Antibody variants against the core-binding domain of XerD

The target was the core-binding domain of the tyrosine recombinase XerD from Caulobacter vibrioides: SQGEAWADAFLEMMAVERAAARNTLTAYGKDLEDARGFLSRSGHDLHDADAETIEAYFQDLGARGLSPATAARRRSAVRQFYRFVL

The starting antibody Fv, numbered sequentially along each chain, was: VH: EVQLLESGGGLVQPGGSLRLSCAASGFTLIKYAMSWVRQAPGKGLEWVSSIIGRRGFTYYADSVKGRFTISRDNSKNTLYLQMNSLRAEDTAVYYCARRELGEGGGLGDMDVWGQGTTVTVSS VL: QAVLTQPASLSASPGASASLTCTLRSGINVGDLLIYWYQQKPGSPPQYLLRYYSDSTKQQGSGVPSRFSGSKDASANAGILLISGLQSEDEADYYCMINYSGSRVFGGGTKLTVL

Co-folded model of the target and the binder:
């Protein structure tokens, strides 16, 4: 899908241009997959999500029982992704 | 002041081609999602095409896919719609619209619209 | 089978309220979608009014009076635009829009007449 292509392009940029470690790439990949799961409930993906749906995803992360570090990392991954693609 | 100004509309025969332009002022096109939306006489709004973000990802309505091409020239801050194989049902006022991008990601509203340019496809 | 359905017309008296519906096709859940609303007066381009996902996640367009508000009716699978305290200037065409499968999909529009 186009959302998957966007995620792949971002992770490749992180690996090649920013020399991100393997663990960082794996973590960001999982973070983007979590976001994609949330967006799929409305028939969306990373490439066509509305701004308020992304904010709702961030609120959802806060409502789950995730560690603060995991929630923060997932928000950061999504924000960095959109800065790259948009 | 943020403005969009469409041009390039006119009368064309079926099967013909036309290129619409949308000159942007007061903002940088590459930083936004830009769309073409059309409205046939006496009818509702129909989204036609979008180009999104610095990467320039493109989207098309099924009714125009393969016939229309959205593009932009960043040095001229101008959006284009190349329309080929025109049909009578393409007759409409064509608007360009700017769509905000979310601060945290995602797409926002169509917050700035041009005044439109009229395309008539008729023998 | 249209993705979004709006009544073609609606009439209401000055000072009253109008409730404009935007019904989603079966298989698309209104609860999962951001609903955008636009106003169009004759001879003019559309203007953005507001968007609504939930009471905690919504946005009013710049300069749009607070008498315009959005909501959802889950049992009807519909987005709602409420216009209270109707004024003659509210006479216009109103469109809902959603982002759906990479496309922007507009409803057919409702012509609101203020009598």
């Amino acid at each position: 899908s186009q959302g998957e292509a966007w995620a792949d392009a971002f992770l490749e940029m992180m690996a090649v241009e920013r020399a991100a470690a393997r663990n960082t790439l794996t973590a960001y990949g999982k973070d983007l997959e979590d976001a994609r799961g949330f967006l799929s409930r409305s028939g969306h993906d990373l490439h066509d999500a509305d701004a308020e749906t992304i904010e709702a995803y961030f609120q959802d992360l806060g409502a789950r029982g995730l560690s603060p570090a995991t929630a923060a990392r997932r928000r950061s991954a999504v924000r960095q992704f959109y800065r790259f693609v948009l | 002041e943020v403005q969009l100004l469409e041009s390039g509309g006119g009368l064309v025969q079926p099967g013909g081609s036309l290129r619409l332009s949308c000159a942007a002022s007061g903002f940088t096109l590459i930083k936004y999602a830009m769309s073409w939306v059309r409205q046939a006489p006496g009818k509702g709004l129909e989204w036609v095409s979008s180009i999104i973000g610095r990467r320039g990802f493109t989207y098309y309505a099924d009714s125009v896919k393969g016939r229309f091409t959205i593009s932009r020239d960043n040095s001229k801050n101008t959006l284009y719609l190349q329309m080929n194989s025109l049909r009578a049902e393409d007759t409409a006022v064509y608007y360009c619209a700017r769509r905000e991008l979310g601060e945290g990601g995602g797409l926002g509203d169509m917050d700035v619209w041009g005044q439109g340019t009229t395309v008539t496809v008729s023998s | 089978q249209a993705v979004l359905t709006q009544p073609a017309s609606l009439s209401a008296s000055p000072g009253a309220s109008a409730s404009l519906t935007c019904t989603l096709r079966s298989g698309i859940n209104v609860g999962d979608l951001l609903i955008y609303w636009y106003q169009q007066k004759p001879g003019s381009p559309p203007q953005y009014l507001l968007r609504y996902y939930s009471d905690s996640t919504k946005q009013q367009g710049s300069g749009v009076p607070s008498r315009f508000s959005g909501s959802k009716d889950a049992s009807a699978n519909a987005g709602i635009l409420l216009i209270s305290g109707l004024q003659s200037e509210d006479e216009a065409d109103y469109y809902c829009m959603i982002n759906y499968s990479g496309s922007r999909v507009f409803g057919g529009g409702t012509k609101l007449t203020v009598l």

All structures and outcomes described here were computed, and remain plausible predictions untested by measurement.

The first mutant, VL L34K, was predicted to be a worse binder than the start. VL Leu34, in CDR-L1, had rested against target Asp50 and Glu52. Lysine might seem a natural partner for those acids, but the mutant could not be placed reliably, suggesting that nonpolar packing mattered more here than charge. The start remained the current lead.

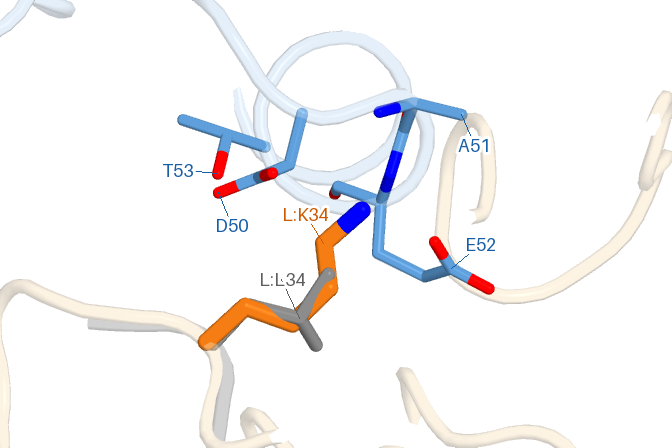
VL L34K laid onto the earlier pose near target Asp50 and Glu52, with the old side chain gray, the new one orange and target residues blue. Only one of the repeated predictions is pictured each time, with dashes for its possible hydrogen bonds; the text follows the consensus of the predictions, so the two can differ.

For the binder carrying VH F57M + G106Y, predicted association was disfavored relative to the current lead. VH Phe57 in CDR-H2 had packed against target Trp6 and Val85, while VH Gly106 in CDR-H3 had grazed the target around Ala49 and Tyr82. No dependable pose emerged. Losing a flat aromatic face or crowding the glycine site could each have been responsible.

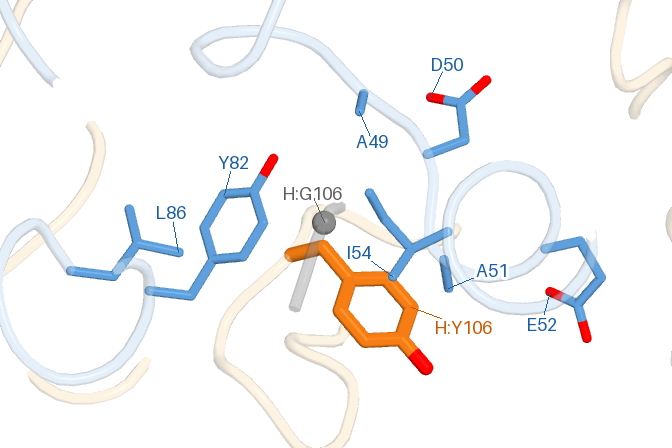
VH G106Y beside target Ala49, Ile54 and Tyr82.

The binder with VL L34Y + N99H was predicted to underperform the current lead by a wide margin. Both original residues had met target Asp50, VL Leu34 through packing and VL Asn99 in CDR-L3 through a hydrogen bond. The mutant had no convincing placement, perhaps because the rings fitted poorly around that aspartate.

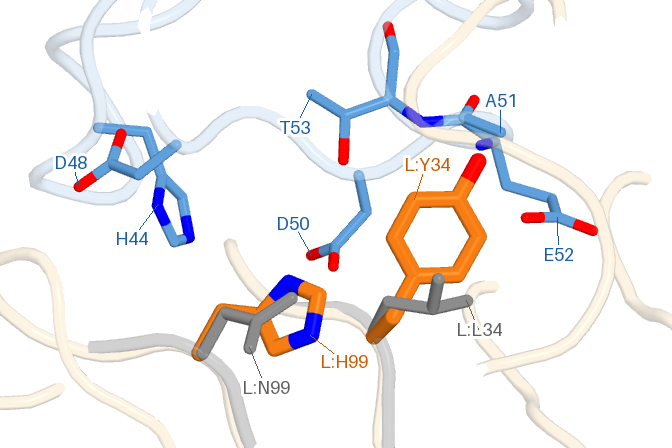
VL L34Y + N99H laid onto the earlier pose near target His44, Asp50 and Glu52.

The computed outcome of VH R55D + G106D was a large loss of binding. VH Arg55 in CDR-H2 had lain against target Phe84 and Val85, and VH Gly106 had sat close to target Asp50. The new pose was uncertain, but adding carboxylates near an acidic surface plausibly caused repulsion.

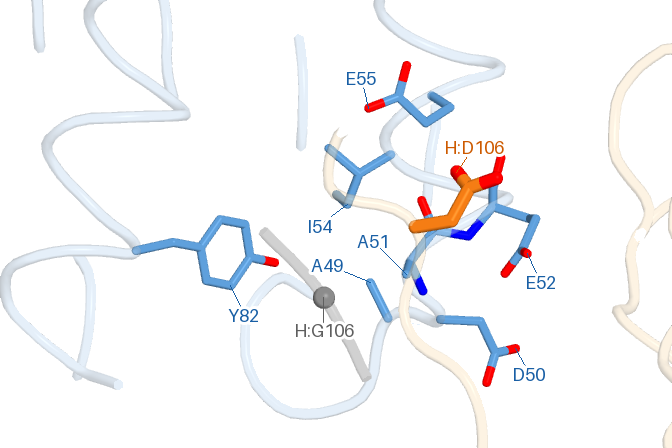
VH G106D laid onto the earlier pose near target Asp50, Glu52 and Glu55.

Under VL L34V, predicted affinity went up, and this mutant became the current lead. Valine kept the contact with target Asp50 and gave up the one with Glu52. Elsewhere, VH Leu107 gained packing against target Asp48, and VL Tyr53 against target Ala56. A shorter side chain that was still nonpolar may have let the neighboring loops settle closer.

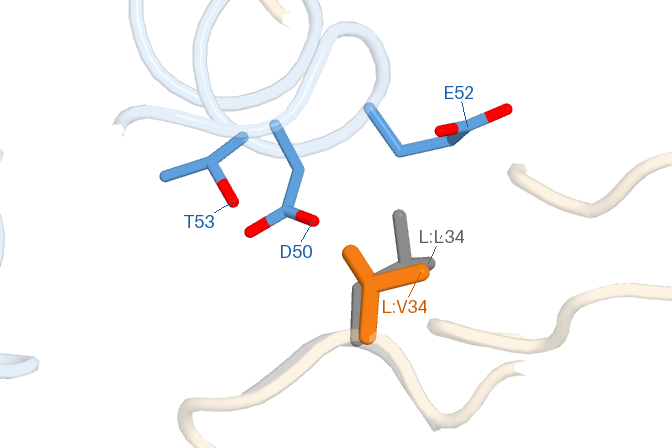
VL L34V beside target Asp50, Glu52 and Thr53.

Modelling VL N99G + G102S suggested much poorer binding. In the current lead, VL Asn99 hydrogen-bonded to target Asp50 and, through its backbone, to His44, while the VL Gly102 backbone bonded to target Asp48. The mutant found no reliable pose. Removing the asparagine amide or altering the flexibility of CDR-L3 could have undone this network.

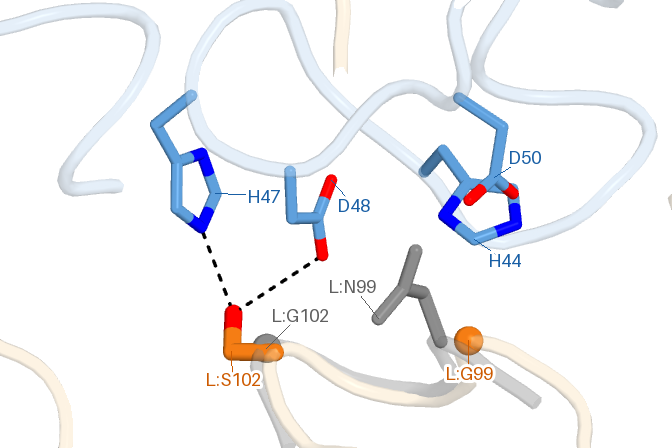
VL N99G + G102S beside target His44, Asp48 and Asp50.

The next mutant, VL D32N + T57S, was predicted to be a better binder, and both mutations were carried forward. VL Asn32 in CDR-L1 still touched target Ser42, and VL Ser57 in CDR-L2 still touched target Glu52, while VH Phe57 regained packing against target Val85. These similar contacts explained little, although shedding a negative charge may have suited the acidic site.

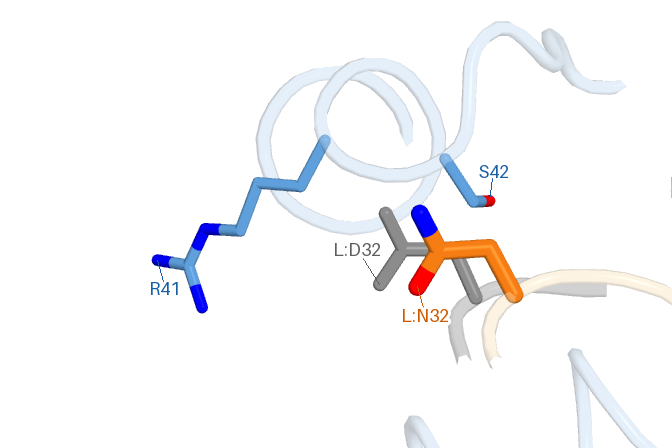
VL D32N beside target Arg41 and Ser42.

For the binder carrying VH D109G + VL S57H, predicted association was favored, making it the current lead. Where serine had reached only target Glu52, VL His57 lay along the target helix against Glu52, Glu55 and Ala56 and hydrogen-bonded to Gln59. VH position 109 made no steady contact before or after. In CDR-H2, VH Arg54 gained a backbone hydrogen bond with target Val85, VH Arg55 met target Ala9, and VH Tyr59 bonded to target Trp6, although VL Asn99 lost its packing against target Asp50. Histidine's ability to both pack and hydrogen-bond offered an explanation, but the two mutations were not tested separately.

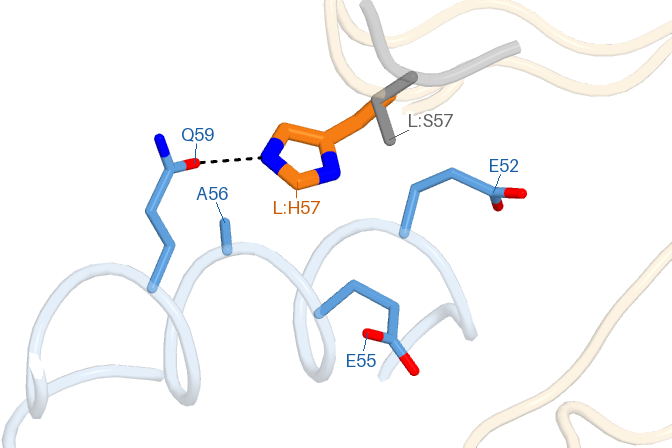
VL S57H beside target Glu52, Glu55, Ala56 and Gln59.

The binder with VH G105K + VL G102N was expected to fall far short of the current lead. VH Gly105 had skimmed target Ala51, Ile54 and Tyr82, and lysine only brushed Tyr82 and Leu86. VL Asn102 traded the backbone bond to target Asp48 for a hydrogen bond to His47, and VH Tyr59 lost its bond to target Trp6. Either glycine may have allowed a loop shape that larger residues resisted.

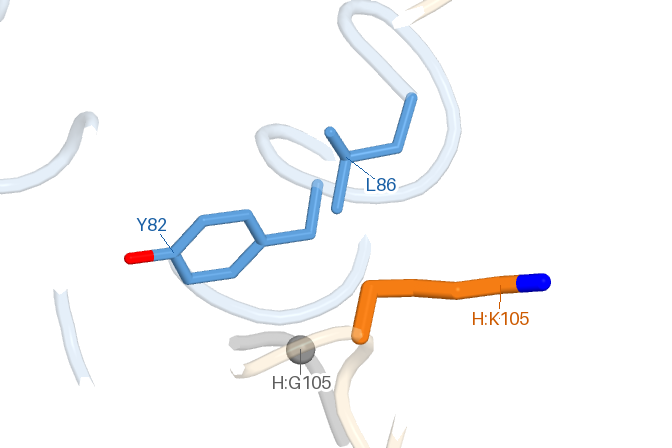
VH G105K beside target Tyr82 and Leu86.

The predicted outcome of VH R55Y was a large loss of binding. In the current lead, VH Arg55 packed against target Ala9 and Phe84 and formed a salt bridge with Glu12. Tyrosine gave no trustworthy pose. This single mutation suggested a need for arginine's reach and positive charge, consistent with the earlier mutant that had aspartate here.

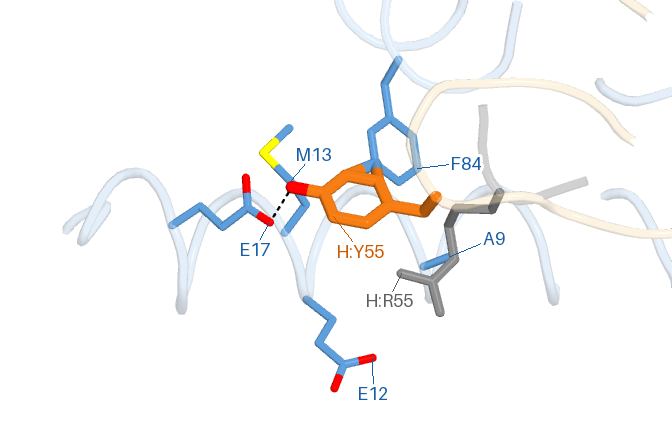
VH R55Y beside target Ala9, Glu12 and Phe84.

Under VH L107P + VL V34Q, computed affinity went down sharply. The VH Leu107 backbone had hydrogen-bonded to the backbone of target Ala49 and Ala51, and VL Val34 had rested on target Asp50. The mutant's placement was unresolved. Proline lacks an amide hydrogen and could have broken the backbone pairing, while glutamine put a longer, polar group where compact valine had fitted.

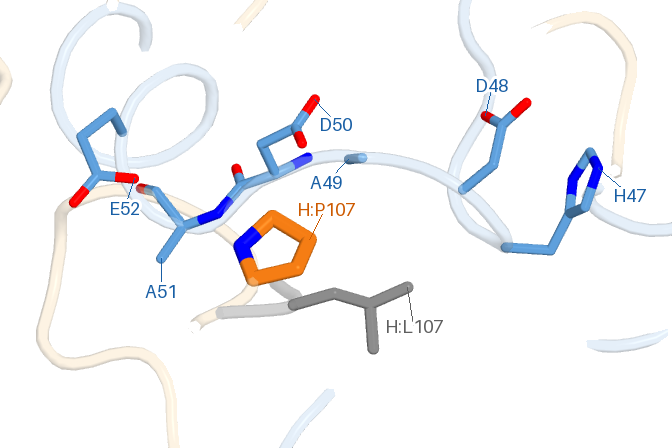
VH L107P laid onto the earlier pose near target Ala49, Asp50 and Ala51.

Modelling VL Y36V suggested far weaker binding than the current lead. VL Tyr36 in CDR-L1 had both packed against target Asp50 and hydrogen-bonded to it. Valine has neither the reach nor the hydroxyl, which probably explained why no clear pose remained.

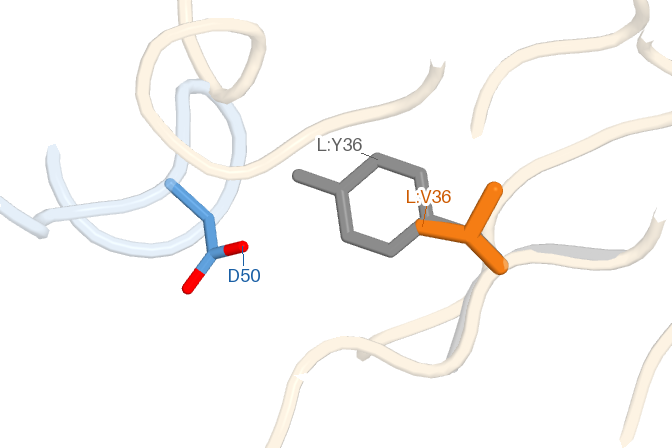
VL Y36V laid onto the earlier pose near target Asp50.

VH G104F was predicted to be a neutral change, and it was not kept. VH Gly104 had only glancing contacts, whereas phenylalanine packed against target Phe58 and Arg79. The added contact brought no evident benefit, possibly because it was offset by strain in CDR-H3.

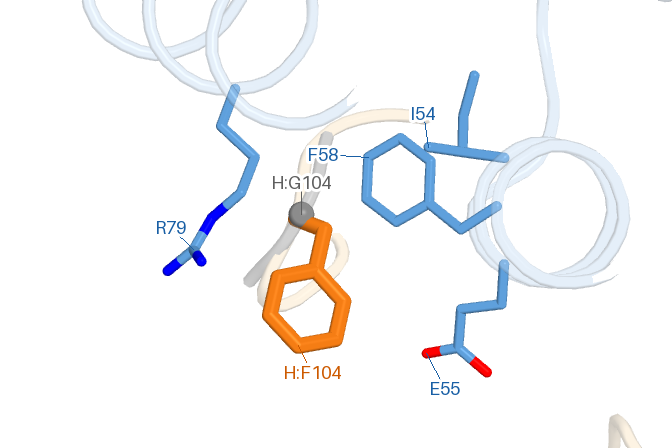
VH G104F beside target Ile54, Glu55, Phe58 and Arg79.

For the binder carrying VH L107P + VL H57S, modelled association was strongly disfavored relative to the current lead. VH Pro107 lost the backbone bonds to target Ala49 and Ala51, although VH Gly106 picked up one to Ala49. VL Ser57 retained only target Glu52 from histidine's partners. The CDR-H2 contacts gained earlier with target Val85, Ala9 and Trp6 also disappeared. Both sites lost interactions, so neither mutation could take the blame alone.

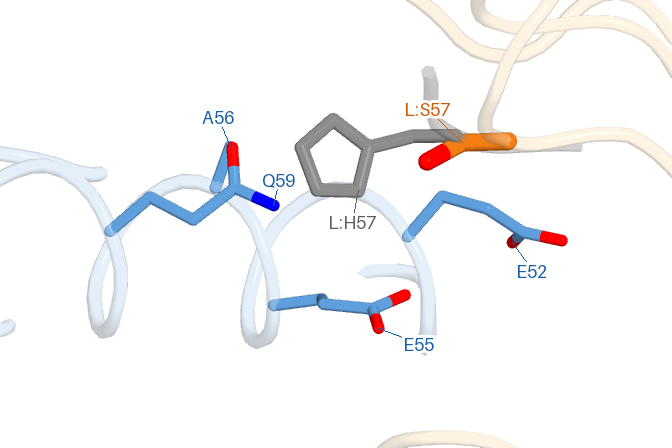
VL H57S beside target Glu52, Glu55, Ala56 and Gln59.

The binder with VL H57D + K58H was predicted to underperform the current lead badly. It adopted a different pose, in which VL Asp57 formed a salt bridge with target Arg22 in place of histidine's helix contacts. VL Lys58 had lightly touched target Glu52, but its replacement made no lasting contact. Adding an acid and removing a base near target Glu52 and Glu55 probably made the original site less hospitable.

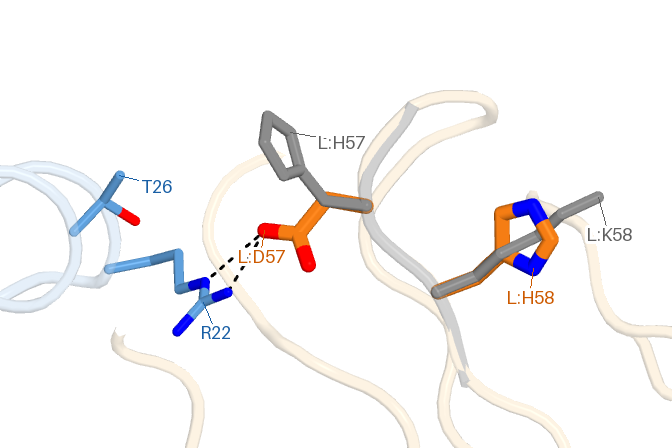
VL H57D + K58H near target Arg22 and Thr26, with the old binder laid onto the new pose.

The best design overall carried VH D109G and VL D32N + L34V + T57H. Its predicted binding was far better than that of the start, with moderate confidence in the modelled interface. Its sequence was: VH: EVQLLESGGGLVQPGGSLRLSCAASGFTLIKYAMSWVRQAPGKGLEWVSSIIGRRGFTYYADSVKGRFTISRDNSKNTLYLQMNSLRAEDTAVYYCARRELGEGGGLGGMDVWGQGTTVTVSS VL: QAVLTQPASLSASPGASASLTCTLRSGINVGNLVIYWYQQKPGSPPQYLLRYYSDSHKQQGSGVPSRFSGSKDASANAGILLISGLQSEDEADYYCMINYSGSRVFGGGTKLTVL

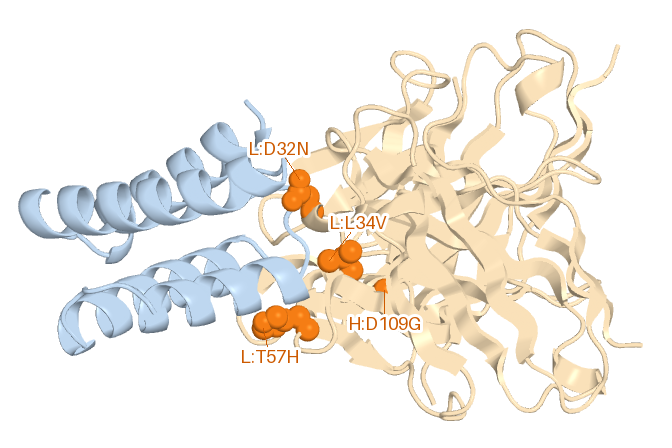
The final complex, with the target pale blue, the binder pale orange and side chains that differ from the start as orange spheres.

The predictions favored a binder that surrounded target Asp50 with a compact nonpolar residue at VL 34 and hydrogen-bonding side chains at VL Tyr36 and Asn99. Backbone bonds from VH Leu107 and VL Gly102 held the neighboring target residues. Along the adjoining helix, VL Arg51 paired with target Glu52, and the polar ring of VL His57 reached as far as target Gln59. In CDR-H2, the favored arrangement was a long, positive side chain at VH 55 facing target Glu12, with aromatic residues at VH 57 and 59 against target Trp6.

The clearest things to avoid were lysine at VL 34, valine at VL 36 and tyrosine at VH 55. Paired mutations also argued, less directly, against proline at VH 107, new acids facing this acidic surface, and larger residues in place of VH Gly105, VH Gly106 or VL Gly102. An aromatic ring at VH 104 was tolerated but offered no predicted gain.